# Designing a nanobody against an acylphosphatase

The target is an acylphosphatase from the Parcubacteria group: MIKRVTLKISGLVQGVGYRYLAQREAKKRGFVGYIKNLADGSVELVAEGEEKNLKDFIQWCYNGVGPAQVQKIEENWSEATGNFDDFVIR

The starting nanobody, numbered sequentially along its chain, is: ELQLVESGGGLVQAGGSLTVSCAASGSISSSGYLGWSRQAPGKERELVAEIIEGGIIDYADTVKGRFTISRDNAKNTLYLQMNSLKPEDTAMYYCAANFVDPDDGGVSLYWGQGTQVTVSG

Predicted starting complex, target first:
Amino acid sequence: MIKRVTLKISGLVQGVGYRYLAQREAKKRGFVGYIKNLADGSVELVAEGEEKNLKDFIQWCYNGVGPAQVQKIEENWSEATGNFDDFVIR
Amino acid sequence: ELQLVESGGGLVQAGGSLTVSCAASGSISSSGYLGWSRQAPGKERELVAEIIEGGIIDYADTVKGRFTISRDNAKNTLYLQMNSLKPEDTAMYYCAANFVDPDDGGVSLYWGQGTQVTVSG
């Protein structure tokens, strides 16, 4: 089932290449959406794809960027919009 | 092992300009991530500016319009041009470079030891 997840990723996640590395991984896994830095030092990630694969990707987001120190990921699930055709850094 | 060395820090009056540099011991042309961060006394380290593969350049809101990040691949050097400096810009400035090993996908992040910028007045 194609779903949308919106993540707010908190911790030492800016200035360590998080967006760059997460974009590479999301594209590799076939997701569409975006990732951007938020003003409070966190990262927002929106991805659309198969729900099972998105759940696996969220687990990767905790530790998959070795230089980052993720403290918390807030998940918000919704229906996929189909409005993305790539995974981009904003 | 890549080494990054910052330089060009110093004391400058408010309203002034300064360029800090980050010299790499090897090529930065293949880096997918280059960035500047800073840490002021008693504060957490914060992002200042970054260059990301795909032509993306991003700045912290507090420095937009005043700072410019750039790179010179021929000199393996990352720059931060700082204009209209404020006392709040006083900090240790660190550069970072991130590489992905094409053979095994391993990620390396390198940090410099920092260069001090002090803005008086």

Every structure and outcome here comes from a model that predicts the complex and scores its interface, and none has been checked by experiment.

## CDR2 beside target Y20 and I89

What happens with I52T+E53D+I56R, given that the binder's I52 rests against target Y20 and I89, its E53 against Y20 and its I56 against I89? The design is predicted to bind far worse than its parent, the starting nanobody, and has no reliable placement on the target. Polar replacements for the isoleucines probably suit this hydrophobic patch poorly, though E53D may share the blame.

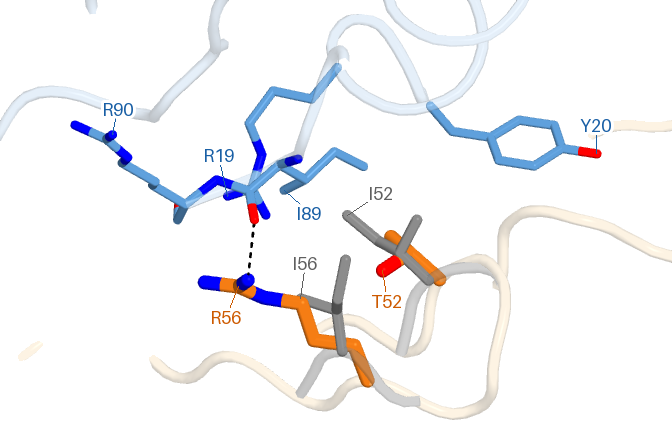
Binder mutations I52T and I56R, with old side chains gray and new ones orange, near target R19, Y20, I89 and R90 in blue. Throughout, dashed lines are the polar contacts of just the one model drawn; the text follows the consensus of the predictions, so the two can differ.

How does I52L+I56V fare, keeping both residues that touch target I89 aliphatic? It is inferior by the score, and its pose is uncertain. Side-chain shape may matter here as well as hydrophobicity.

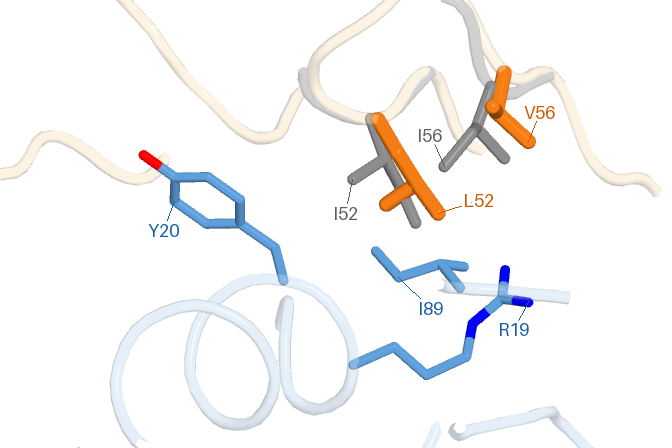
I52L and I56V near target R19, Y20 and I89.

## CDR1 and its neighbours around target Y20

Binder G32 only grazes target Y20, while binder N98 hydrogen-bonds to the backbone of target V16. What does G32D+N98D do? It is predicted to impair binding. Both aspartates lie against Y20, with D98 hydrogen-bonding to it. D32 forms a salt bridge with target R24, which binder V107 also reaches. However, the V16 bond disappears, binder I52 and E53 leave Y20, and binder I56 leaves I89. The new contacts apparently fail to repay those losses.

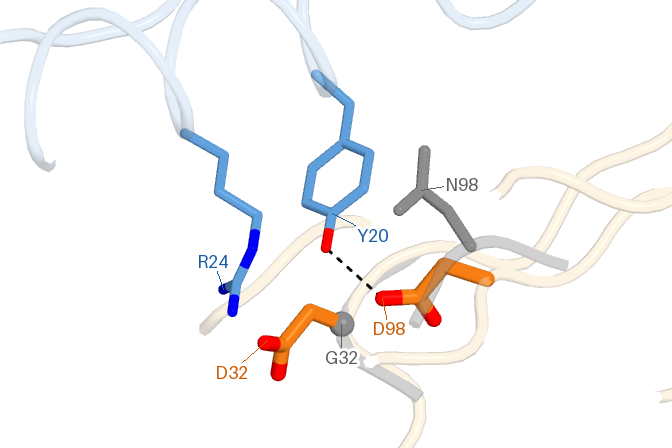
G32D and N98D near target Y20 and R24, with the old binder laid onto the new pose.

What if the same glycine by target Y20 and asparagine by target V16 turn hydrophobic, in G32W+N98I? Predicted binding is worse, and no dependable pose emerges. Tryptophan may be too bulky for a glycine's place, but the mutations cannot be judged separately.

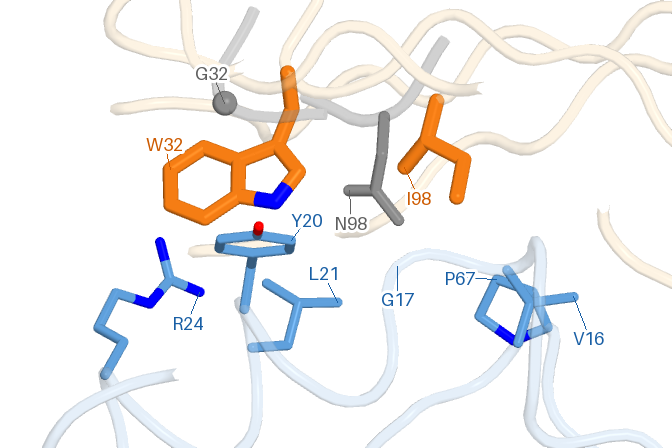
G32W and N98I near target V16, Y20, R24 and P67.

Binder Y33 lies against target G17 and Y20, and binder E50 forms a salt bridge with target R19. What follows from G32A+Y33G+E50A? The design is far inferior by the score and cannot be placed with confidence. It likely suffers from removing both a ring that covers the target's surface and a charge that complements it.

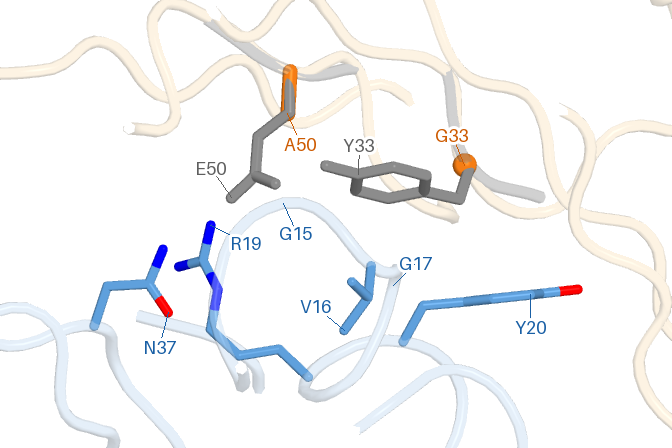
Y33G and E50A laid onto the parent's pose, near target G17, R19 and Y20.

What about G32D+D104T, which pairs the change beside target Y20 with one at a CDR3 residue lacking any stable contact? It is predicted to bind worse, so the starting nanobody remains the parent. D32 hydrogen-bonds to Y20 and pairs with target R24, while binder S37, V107 and L109 gain contacts with target G15, R24 and G17, respectively. Yet binder E53 again leaves Y20 and I56 leaves I89, suggesting that D32 makes its contacts at CDR2's expense.

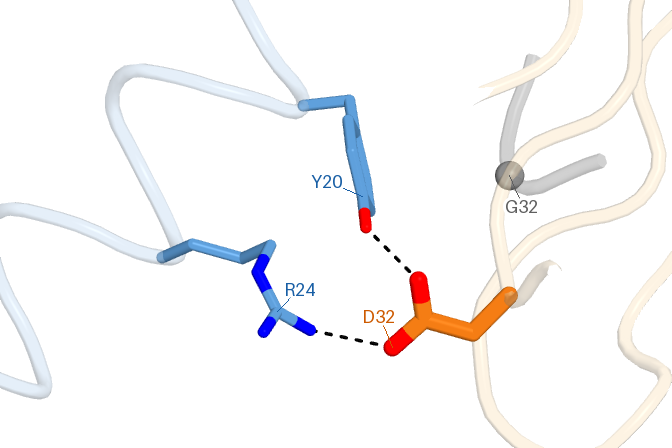
G32D near target Y20 and R24.

## CDR3 near target P67 and R24

Binder L109 sits against target V16 and P67, whereas binder D103 has no lasting partner. How does D103V+L109D compare? It is predicted to improve binding and becomes the parent. D109 keeps the P67 contact but gives up V16, V103 still has no steady contact, and binder N98 now lies against target Y20 and L21. CDR3 may settle more favorably, though the contacts do not clearly explain the gain or assign it to either mutation.

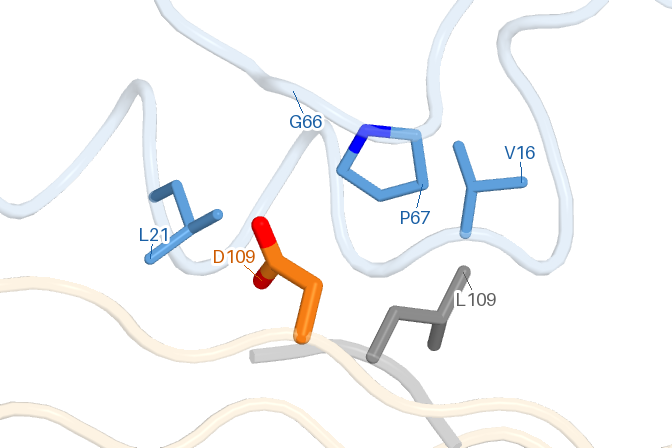
L109D near target V16, L21, G66 and P67.

On this new parent, what comes of G32D+V100F, where binder V100 touches target Y20 and R24 and G32 skims Y20? Predicted binding is much worse, with no trustworthy pose. Phenylalanine may crowd a space that fits valine, although G32D has also appeared in losing designs without it.

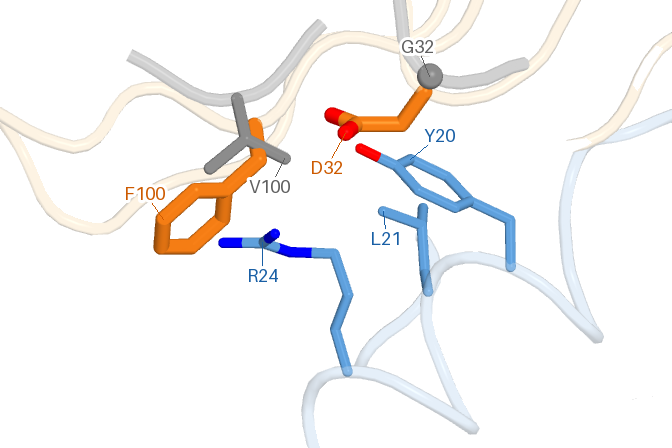
V100F and G32D laid onto the parent's pose, near target Y20, L21 and R24.

And E50R+V100F, which combines that phenylalanine with a change to the glutamate paired with target R19? This design is far inferior by the score, and its placement is unresolved. Arginine facing arginine would be expected to turn attraction into repulsion, on top of any cost from F100.

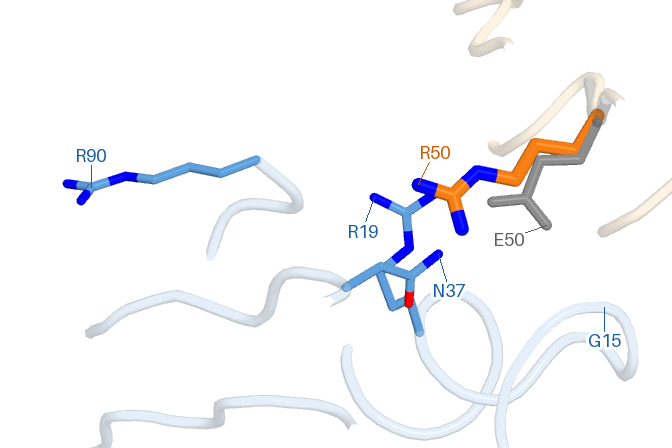
E50R laid onto the parent's pose, near target G15, R19, N37 and R90.

## The target helix from Y20 to R24

Binder Y33, E53 and V100 all touch target Y20, with Y33 also covering G15 through G17 in this parent and V100 reaching R24. What does Y33T+E53W+V100L yield? It is predicted to impair binding severely, leaving no convincing pose. A ring added at 53 apparently cannot make up for the one lost at 33, though any of the three mutations could contribute.

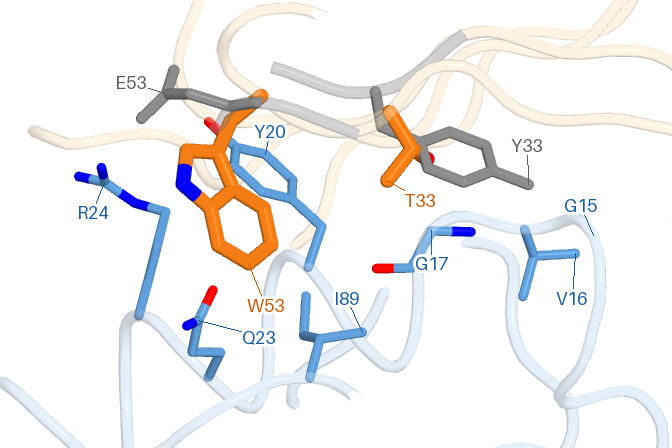
Y33T and E53W laid onto the parent's pose, near target G15, G17, Y20 and I89.

How does G32D+N98D behave now that binder N98 rests on target Y20 and L21, with G32 still at the edge of Y20? It is predicted to bind far worse, and this time the pose is in doubt. One plausible cost is stripping water from a charged group beside hydrophobic L21.

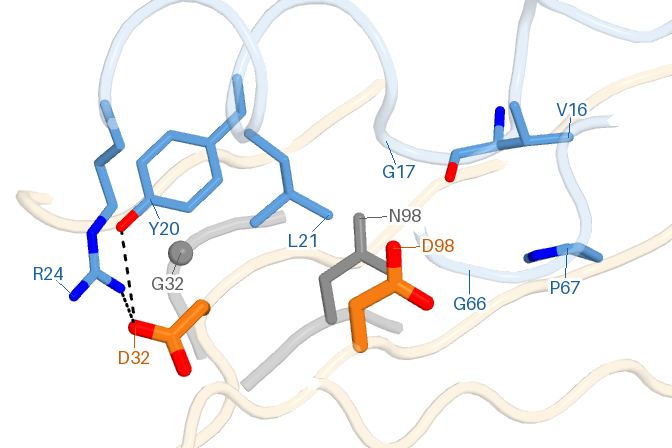
N98D and G32D near target V16, Y20, L21 and R24.

What of N98T+V100D, which alters the binder residues lying along target Y20, L21 and R24? It falls far below the parent by the score. T98 keeps the asparagine's contacts, D100 forms a salt bridge with R24, and binder Y33 gains a hydrogen bond to the backbone of target V16. The valine's packing against Y20 is gone, however, and may be worth more than a salt bridge that competes with water.

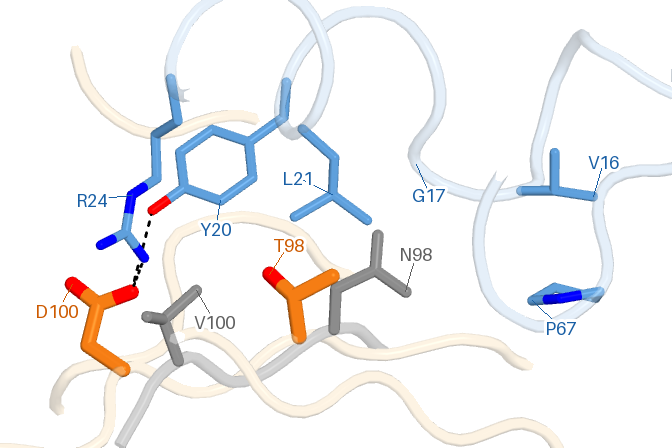
N98T and V100D near target V16, Y20, L21 and R24.

## The acidic partners of target R19

With binder G32 near target Y20, E50 paired with target R19 and D109 against target P67, what does G32E+E50D+D109A change? Predicted binding gets worse. D50 keeps the salt bridge and A109 keeps P67, while E32 finds no stable partner. Binder L47 and N98 gain hydrogen bonds to the target backbone at Q14 and V16, but N98 leaves Y20, and binder I52 and I56 lose target I89. The shorter acid may shift the binder away from that patch.

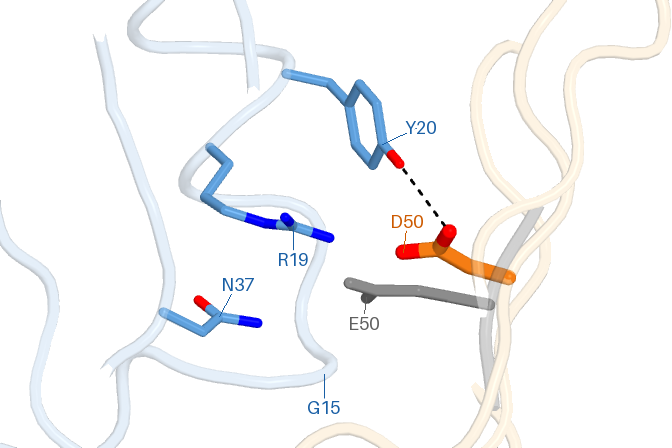
E50D near target G15, R19, Y20 and N37.

Binder D58 also forms a salt bridge with target R19. What happens when it changes along with the tyrosine over target G15 through G17 and Y20, in Y33L+D58G? The design is predicted to bind much worse and lacks a credible pose. Glycine cannot supply the charge, and leucine probably imitates a flat ring poorly.

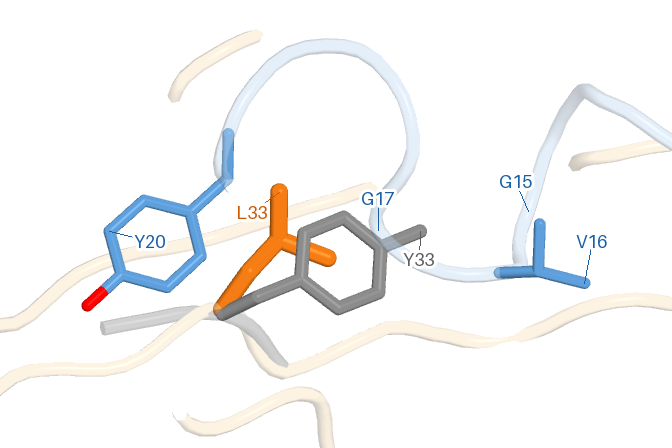
Y33L laid onto the parent's pose, near target G15, V16, G17 and Y20.

Where does G32P+E53Y+D58G land, changing two neighbours of target Y20 and the same partner of R19? It is far inferior by the score, with no settled placement. Losing the acid is a likely cause, though proline could also distort CDR1 and tyrosine could crowd Y20.

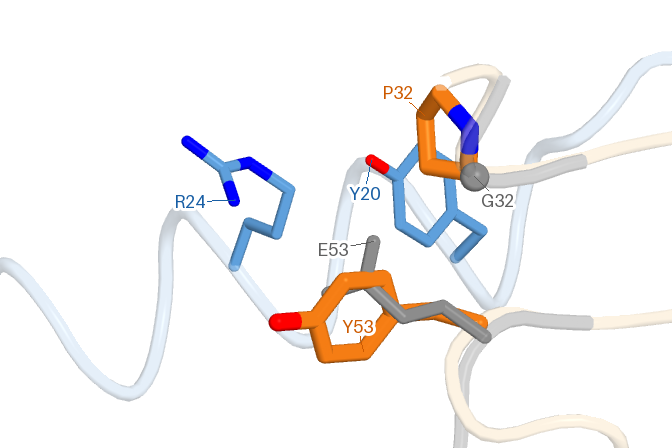
E53Y and G32P laid onto the parent's pose, near target Y20 and R24.

## The flanks at target I89 and P67

Binder G55 has no regular contact, I56 touches target I89, and N98 lies against target Y20 and L21. What results from G55S+I56L+N98I? The design is predicted to bind better, and its mutations are kept. S55 makes no steady contact, L56 retains I89, and I98 now rests against target P67. A hydrophobic side chain plausibly suits that proline ring, but no mutation is isolated here. N98I also appears in the inferior G32W+N98I, so its accompanying mutations or its parent seem to matter.

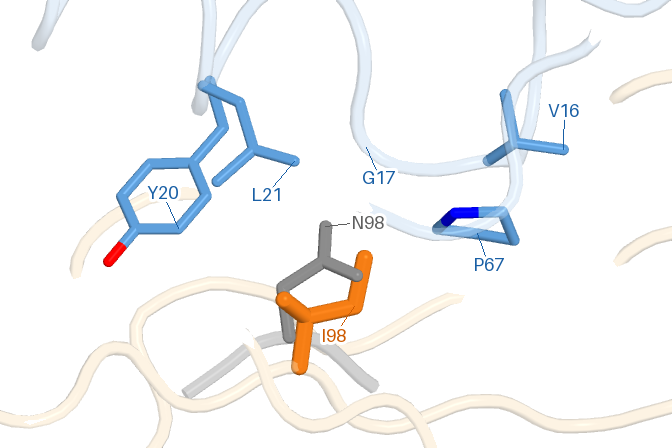
N98I near target V16, G17, Y20, L21 and P67.

## The whole interface

The best design carries G55S+I56L+N98I+D103V+L109D. It is predicted to bind far better than the starting nanobody, with moderate confidence in the modelled interface.

Its sequence is: ELQLVESGGGLVQAGGSLTVSCAASGSISSSGYLGWSRQAPGKERELVAEIIEGSLIDYADTVKGRFTISRDNAKNTLYLQMNSLKPEDTAMYYCAAIFVDPVDGGVSDYWGQGTQVTVSG

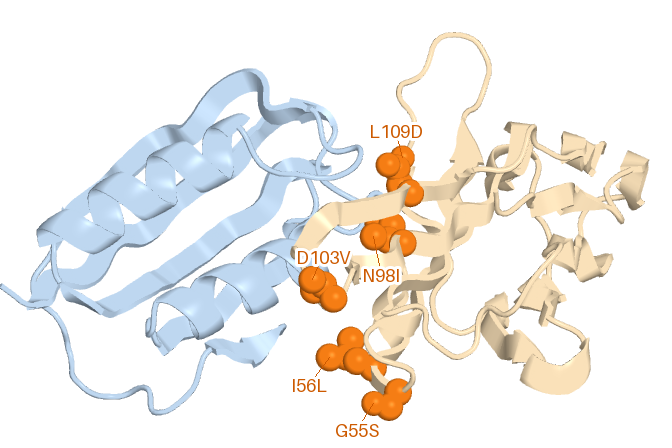
The final complex, with the target pale blue, the binder pale orange and side chains that differ from the start as orange spheres.

Because every design changes several residues, the preferences of single positions are inferences. The predictions favor a binder that surrounds target Y20 with an aromatic Y33, a branched I52, E53 and a compact V100, and that offers acids at 50 and 58 to target R19. They favor aliphatic residues at 52 and 56 against target I89. Binder I98, D109 and W111 meet target P67, W111 also covers V16, binder V107 lies against target L21 and V65, and framework L47 against target Q14 and G15.

The predictions disfavor designs that replace binder G32, remove the ring at 33, remove or reverse the charges facing R19, or put a larger or charged residue at 100. They also argue against adding salt bridges or hydrogen bonds at the price of packing on target Y20 and I89.